Student: The target is a TetR family transcriptional regulator C-terminal domain-containing protein from Bacillaceae: MILKPEQTFSEEHISTILKKRDKYASIFDKFIEEGVESGDFVVKEKKLARMIILGAMNWIQQWYSPDGKMSKEEISQIYSEYFLKMLT

The starting minibinder is: QNEKSSKGGLNSESRRHRLRRLSKLIKEIMDFIEEVKKIVFKLMEEAKSEEEKEEAMRLWAFLV

Here is the predicted structure of the unmutated complex.
């Protein structure tokens, strides 16, 4: 248990959230890089492609509900098809 | 010349592999979004001051 002076319960949660956000950005970068290296992907600007994908993912929090008409599985399947089409 | 590579740009097996990887990653991010919502909700319930409420909402802002 290592807490900085003046730490509140939310500072530890922020650190965890930022780590996961950075993790997912890194995974998308590697995914794009691997596809470009293999010749599967045609990408002019890798960073912009990642930003488009992550922007769309971030927007999900504005409209997605577990109780909505579309399941998590359906959304992920459709988004994966759209993102893959963008990268090829 | 990359246009010609599109003749097979992504074969059926490679396409399925890429789709499975992407779908899994997207689901993980959706789970992460839900996890953050639960944390913020719990912190809002436990907050005893406006300062603590504002800190909980700050976590939500870091979601993206």
């Amino acid at each position: 248990m290592i807490l900085k002076p003046e730490q509140t319960f939310s500072e530890e949660h922020i650190s965890t959230i930022l780590k996961k956000r950075d993790k997912y950005a890194s995974i998308f970068d590697k995914f794009i890089e691997e596809g470009v290296e293999s010749g599967d992907f045609v990408v002019k600007e890798k960073k912009l492609a990642r930003m488009i994908i992550l922007g769309a993912m971030n927007w999900i929090q504005q409209w997605y509900s577990p109780d909505g008409k579309m399941s998590k599985e359906e959304i992920s399947q459709i988004y994966s098809e759209y993102f893959l089409k963008m990268l090829t | 010349q990359n246009e010609k590579s599109s003749k097979g740009g992504l074969n059926s097996e490679s396409r399925r592999h890429r789709l499975r990887r992407l779908s899994k990653l997207i689901k993980e991010i959706m789970d992460f979004i839900e996890e953050v919502k639960k944390i913020v909700f719990k912190l809002m319930e436990e907050a005893k001051s406006e300062e603590e409420k504002e800190e909980a909402m700050r976590l939500w802002a870091f979601l993206v």

All structures and binding effects discussed here are computed, not observed.

How would binding shift if the binder took on Ile26→Leu + Ile33→Ala?

Tutor: It would probably strengthen, so this becomes the working design. In the binder's first helix, Leu26 keeps isoleucine's largely hydrophobic neighbors, target Met57, Tyr79, Phe83, Ser76 and Ser80, while the smaller Ala33 still reaches target Gln61. Binder Met30 also gains target Met57. The helix may settle more comfortably, since both new residues favor helices, but neither can be credited alone.

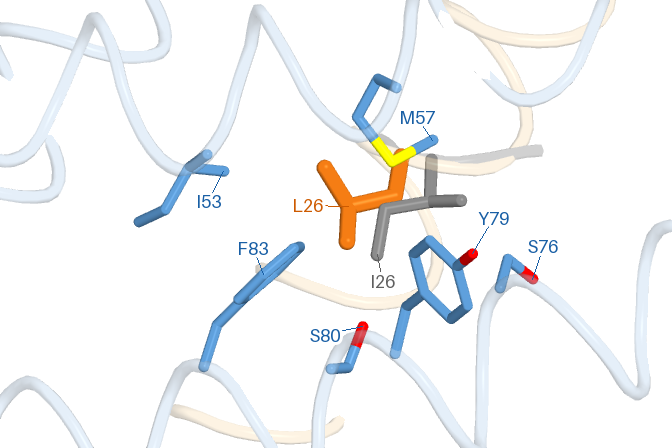
Ile26→Leu near target Met57, Tyr79 and Phe83, with the old side chain gray, the new one orange and target residues blue. Here and below, any dashes link polar atoms that lie close in one sampled model; the text goes by what most predictions agree on, which may be fewer bonds.

Student: Does Lys37→Ser + Phe62→His impair binding?

Tutor: No, predicted binding is left intact, and the working design stays. Ser37 only grazes target Gln61, whose backbone the lysine hydrogen-bonds to. In the second helix, His62 keeps a hydrogen bond to target Arg21 through its own backbone, which needs no particular side chain.

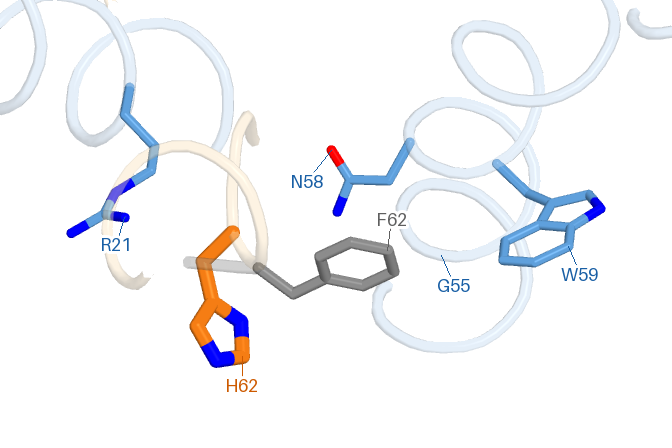
Phe62→His with target Arg21, Asn58 and Trp59.

Student: If we introduce Leu26→Pro + Ala61→Pro, should we expect improvement?

Tutor: No, expect a steep decline, so neither is kept. Binder Pro26 loses leucine's contacts with target Tyr79, Ser80 and Phe83. Pro61 merely brushes the target, where alanine has no steady contact. Proline lacks the backbone NH that helical hydrogen bonding needs, so both helices may suffer as well.

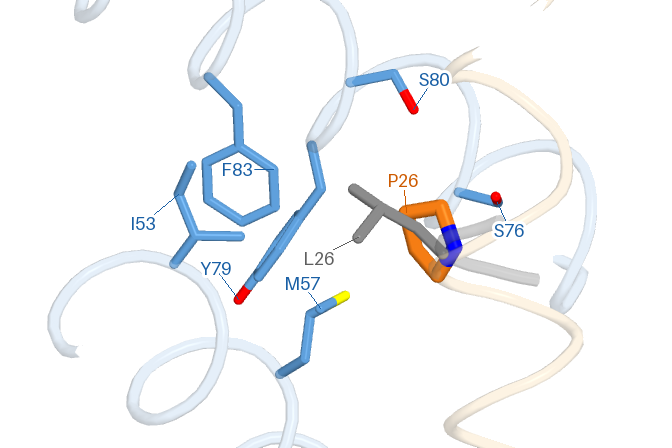
Leu26→Pro with target Met57, Ser76, Tyr79 and Phe83.

Student: What happens to binding with Arg21→Asn + Phe62→Met?

Tutor: It probably doesn't shift, and the working design stands. Binder Asn21 still touches target Phe31 but gives up the salt bridge to target Glu34. Met62 just skims target Ile14 and Arg21, without the earlier backbone hydrogen bond. Neither lost interaction seems essential.

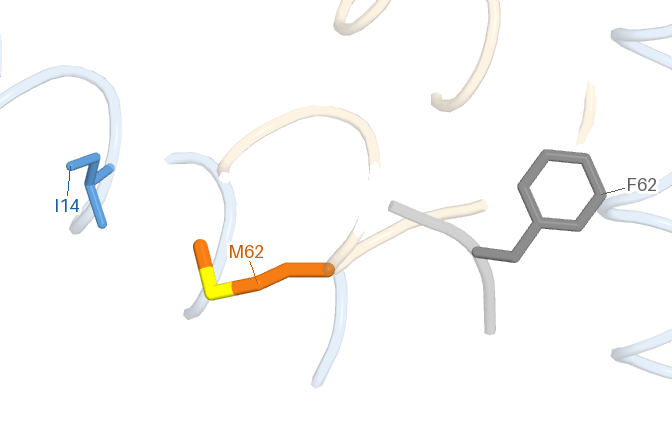
Phe62→Met near target Ile14, with the old binder laid onto the new pose.

Student: Does Met30→Phe weaken binding?

Tutor: No, it improves predicted binding and joins the working design. Binder Met30 lies against target Met57, Ile60, Lys72 and Ile75, and phenylalanine keeps them all while adding Tyr64. A broad, rigid ring plausibly fills this mostly hydrophobic site better than a flexible chain. Binder Lys37 and Trp60 also pick up target Gln61 and Gln62, respectively.

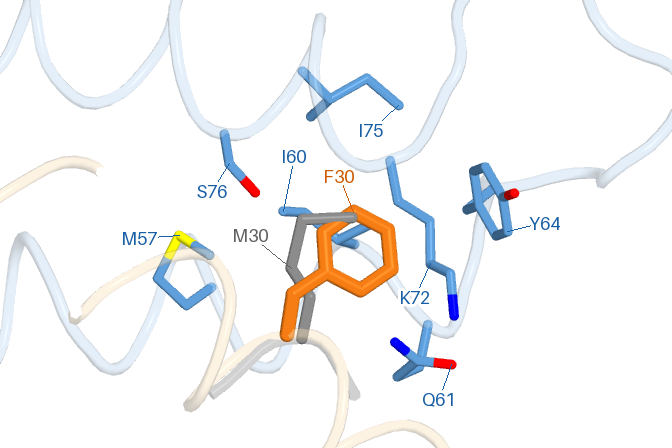
Met30→Phe among target Met57, Ile60, Tyr64, Lys72 and Ile75.

Student: Should we expect a better binder from Leu25→Tyr + Leu26→Gln?

Tutor: No, expect a much poorer one, so both leucines stay. Tyr25 adds target Phe31 to leucine's contacts with Ile27 and Phe28. Gln26 forms hydrogen bonds to target Ser80 but loses Tyr79, and binder Phe30 loses target Met57. Burying a polar amide among hydrophobic groups may cost more than those bonds repay, though the bulkier tyrosine could also be responsible.

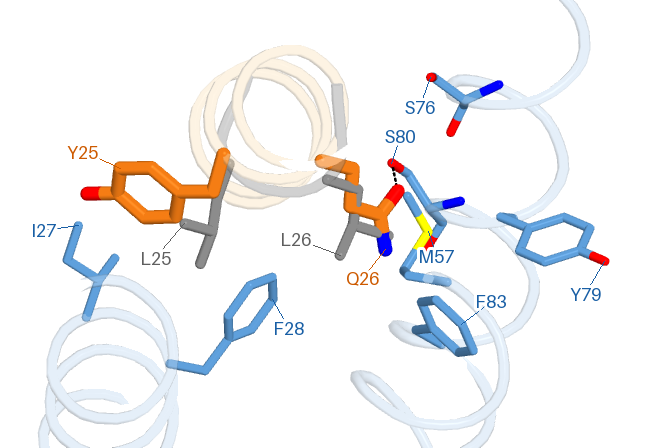
Leu25→Tyr + Leu26→Gln with target Ile27, Phe28, Met57, Ser80 and Phe83.

Student: How would binding respond to Ala61→Lys?

Tutor: It would probably stay level, so alanine remains. Binder Ala61 hardly reaches target Asn58, and lysine finds no steady partner, suggesting this position contributes little to the interface.

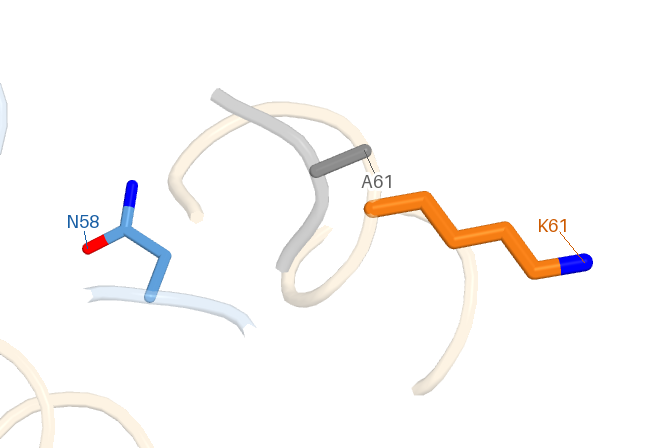
Ala61→Lys near target Asn58.

Student: Is binding impaired by Arg18→Tyr?

Tutor: No, it is predicted to hold about steady, and the change isn't adopted. Binder Arg18, early in the first helix, rests against target Phe31, Phe41 and Leu84, hydrogen-bonds to Ser38 and forms a salt bridge with Asp40. Tyrosine keeps those partners, swaps the salt bridge for a hydrogen bond and adds target Gly35. A ring with a polar tip apparently serves as well.

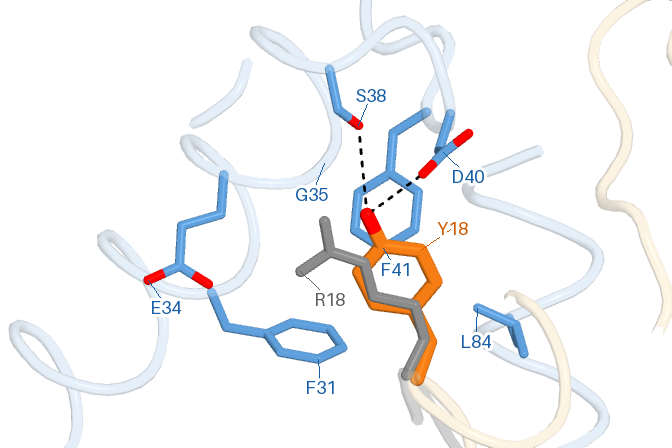
Arg18→Tyr with target Phe31, Ser38, Asp40, Phe41 and Leu84.

Student: Would Glu34→Leu + Phe62→Tyr be an improvement?

Tutor: No, expect a decline, so both are set aside. Binder Leu34 trades a salt bridge with target Lys72 for contact with Gln61 and Tyr64, and binder Lys27 also loses that lysine. Tyr62 moves from target Arg21 to Leu18. Since position 62 tolerates histidine and methionine, the lost charge pair is the likelier cause, though it isn't isolated.

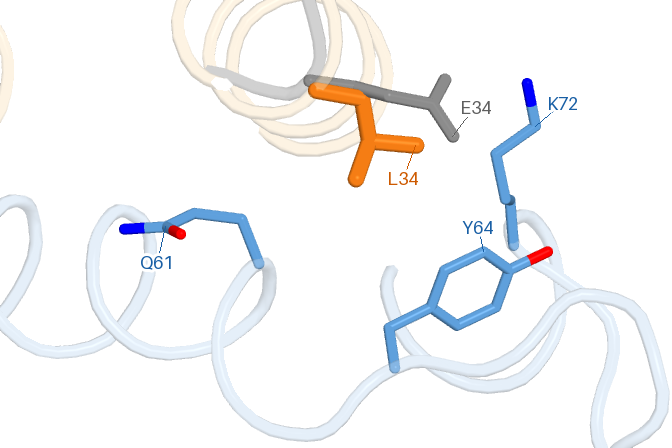
Glu34→Leu with target Gln61, Tyr64 and Lys72.

Student: Which way would binding move with Leu19→His?

Tutor: Probably neither way, so leucine stays. Binder His19 keeps the contacts with target Ser80, Glu81 and Leu84, adds Gln77 and hydrogen-bonds to Ser80. This partly polar surface seems to accept either residue, with no evident reward for the extra bonding.

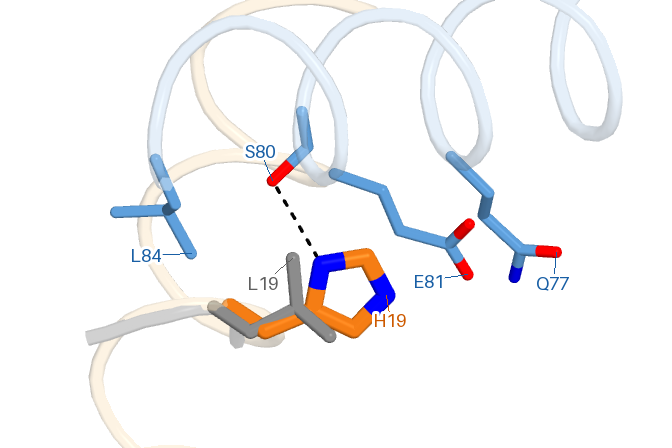
Leu19→His with target Gln77, Ser80, Glu81 and Leu84.

Student: Does Arg18→Asn + Val36→Tyr harm binding?

Tutor: No, modelled binding is about the same, and the working design is unchanged. The shorter binder Asn18 loses target Phe31 and Ser38 but still touches Phe41 and Leu84, and hydrogen-bonds to Asp40. Tyr36 meets target Ile17 just as valine does. Again, a positive charge at binder position 18 looks dispensable.

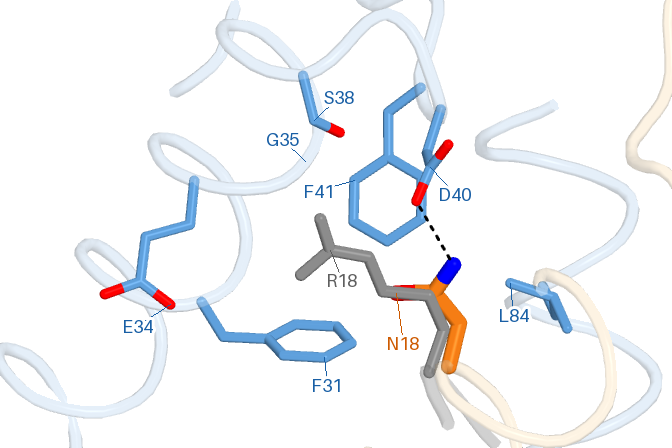
Arg18→Asn with target Phe31, Ser38, Asp40, Phe41 and Leu84.

Student: If we introduce Leu10→Phe + Leu59→Ile, should the binder improve?

Tutor: No, expect no meaningful change, so neither carries forward. In the binder's opening loop, Phe10 adds target Leu84 to leucine's contacts with Asp40 and Thr88. In the second helix, Ile59 keeps target Ile14 but loses Ile17. These modest hydrophobic gains and losses may cancel, or may each matter little.

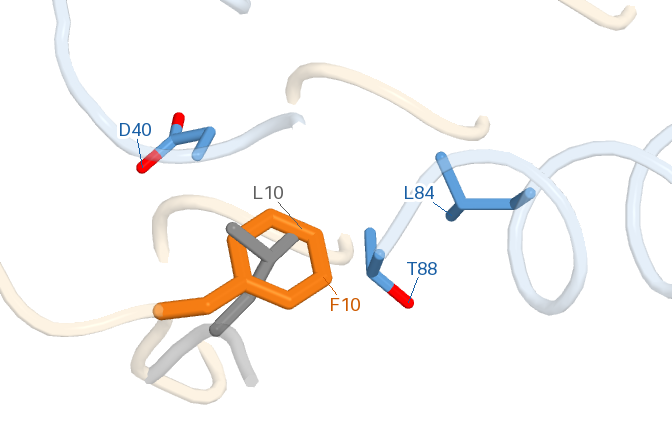
Leu10→Phe with target Asp40, Leu84 and Thr88.

Student: How would binding shift with Leu10→Tyr + Leu22→Val?

Tutor: It would likely weaken sharply, so both are dropped. Binder Tyr10 has no steady contact, losing target Asp40 and Thr88, and binder Arg18 loses its hydrogen bond to target Ser38. Val22 still touches target Phe31 and Ser80, but being shorter and less suited to a helix, it may fit less snugly. The contacts don't settle which change matters more.

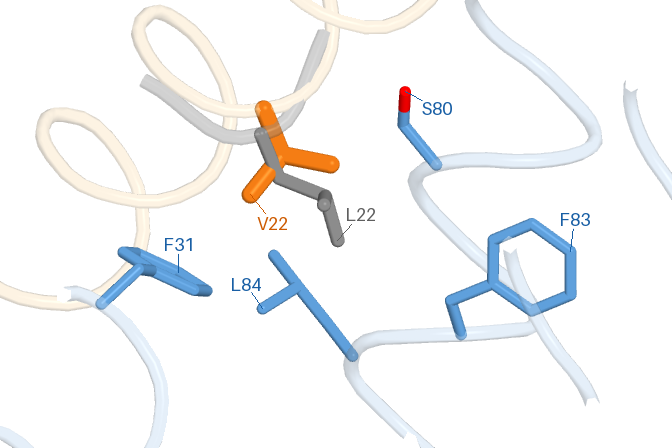
Leu22→Val with target Phe31, Ser80, Phe83 and Leu84.

Student: Does Ser23→Thr impair binding?

Tutor: No, predicted binding is essentially unchanged, so serine stays. Binder Ser23 hydrogen-bonds to target Gln77 and, through its backbone, to Ser80. Threonine keeps the hydroxyl and those bonds, adds a side-chain bond to target Ser80 and leans against Gln77, without a clear benefit.

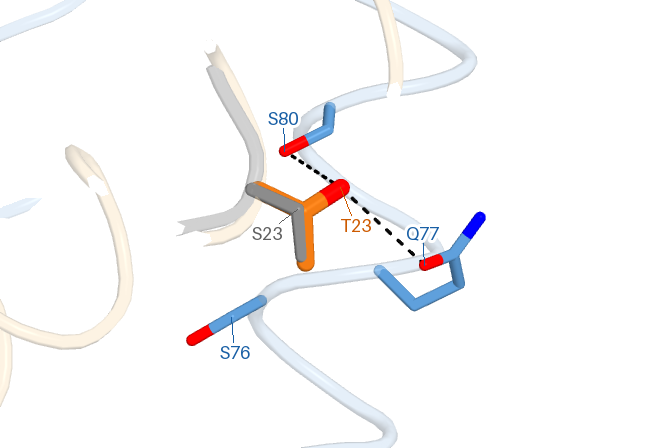
Ser23→Thr with target Ser76, Gln77 and Ser80.

Student: Should we expect a gain from Gln1→Ser?

Tutor: No, expect no real difference, and glutamine is retained. Neither residue makes steady contact with the target from this loop at the binder's very tip.

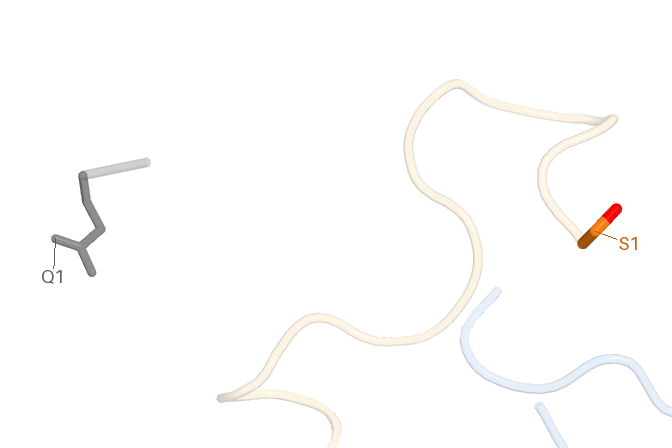
Gln1→Ser, with the old binder laid onto the new pose and no target residue close enough to draw.

Student: What would Phe62→Trp do to binding?

Tutor: Probably very little, so the working design stands. Both rings lie against target Arg21, and the larger one finds no new partner. That fits the tolerance already seen at this end of the binder.

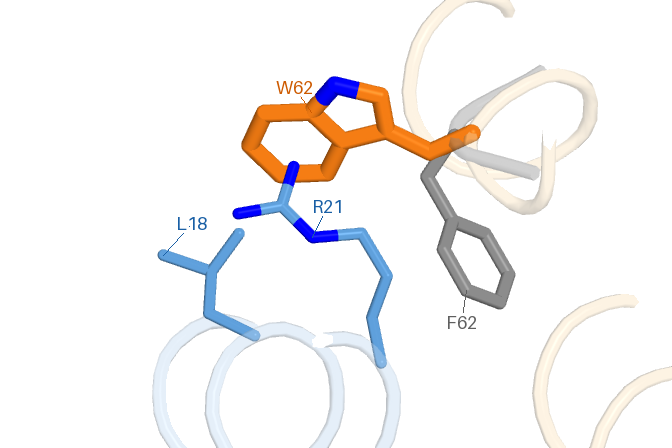
Phe62→Trp with target Leu18 and Arg21.

Student: Does Ser23→Thr + Ile39→Phe weaken binding?

Tutor: No, predicted binding improves, and both enter the working design. Binder Ile39 touches only target Ile17, whereas Phe39 spreads across Ser10, His13, Ile14 and Ile17. Thr23 again bonds to target Gln77 and Ser80, and also touches Ser76. Binder Phe62 and Leu63 gain target Leu18. Because threonine alone makes no real difference, the ring's wider coverage probably supplies the gain, although the two could cooperate.

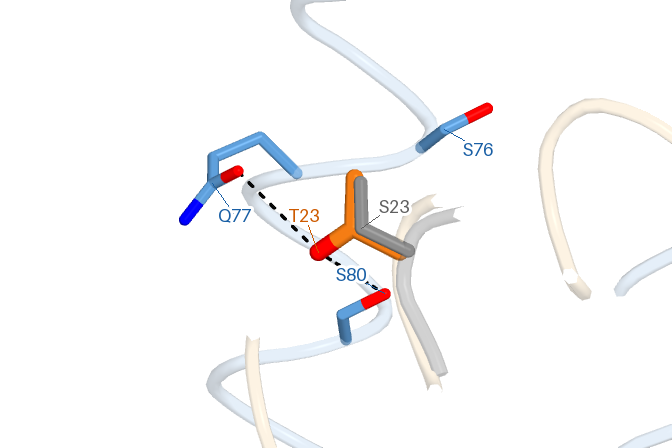
Ser23→Thr, in the variant that also carries Ile39→Phe, with target Ser76, Gln77 and Ser80.

Student: Would the binder improve with Phe30→Leu + Glu34→Lys?

Tutor: No, expect a large decline, so neither is kept. Binder Leu30 loses the ring's contacts with target Tyr64 and Ile75. Lys34 has no steady contact, forfeiting the salt bridge to target Lys72, which it may now repel. Both losses are plausible causes, and their shares can't be separated.

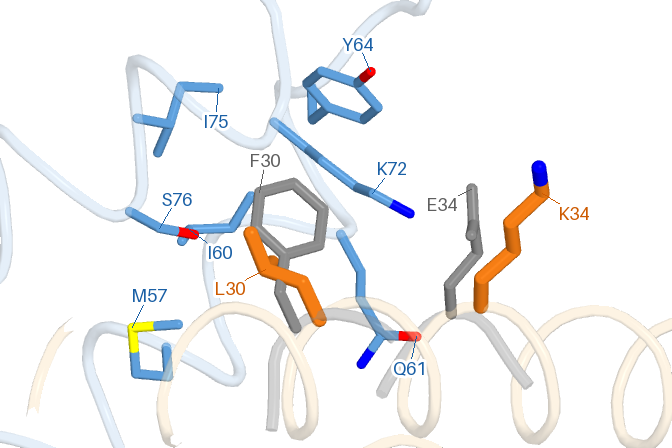
Phe30→Leu + Glu34→Lys with target Met57, Ile60, Tyr64, Lys72 and Ile75.

Student: How would binding shift if the binder took on Phe32→Glu?

Tutor: It would likely weaken, so phenylalanine stays. Binder Phe32 covers target Ile17, Lys20, Arg21 and Tyr24, while glutamate keeps only Lys20 and Tyr24. It forms a salt bridge with target Lys20, but binder Glu35 loses its own bridge to that lysine. The change seems to give up hydrophobic cover merely to relocate a charge pair.

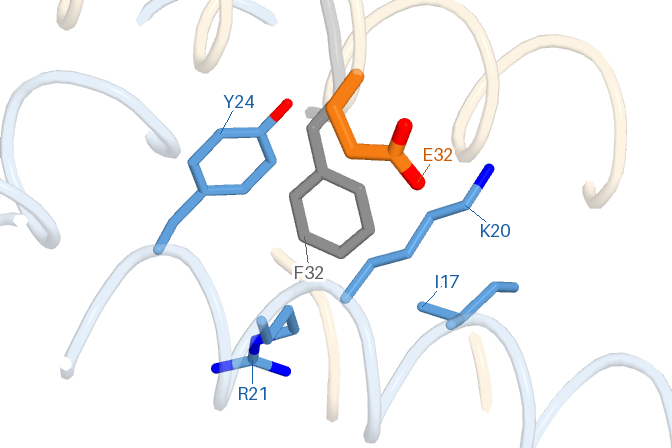
Phe32→Glu with target Ile17, Lys20, Arg21 and Tyr24.

Student: Which design comes out best overall?

Tutor: The one carrying Ser23→Thr + Ile26→Leu + Met30→Phe + Ile33→Ala + Ile39→Phe. It is predicted to bind far better than the start, with a confidently modelled interface.

Its sequence is: QNEKSSKGGLNSESRRHRLRRLTKLLKEIFDFAEEVKKFVFKLMEEAKSEEEKEEAMRLWAFLV

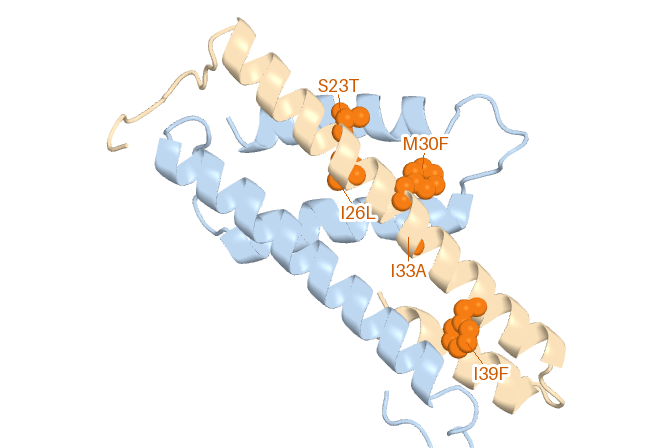
The whole final complex, with the target pale blue, the binder pale orange and side chains that differ from the start as orange spheres.

Student: So what does this target want from a binder?

Tutor: The predictions favor a long helix with a well-fitted hydrophobic face. That means binder Leu26 against target Met57, Tyr79 and Phe83, with aromatic rings at binder position 30 by target Ile60, Tyr64 and Ile75, at 32 by target Ile17 and Tyr24, and at 39 by target His13, Ile14 and Ile17. They also favor keeping binder Leu22 and Leu25 near target Phe31 and Phe28, and binder Glu34 opposite target Lys72, though that evidence comes only from paired changes.

Binder positions 1, 18, 19, 21, 23, 37, 61 and 62 look more forgiving, and extra hydrogen bonds alone bring no clear predicted gain. The predictions argue against prolines within the helices, polar or smaller replacements on the hydrophobic face, and giving up the negative charge at binder position 34.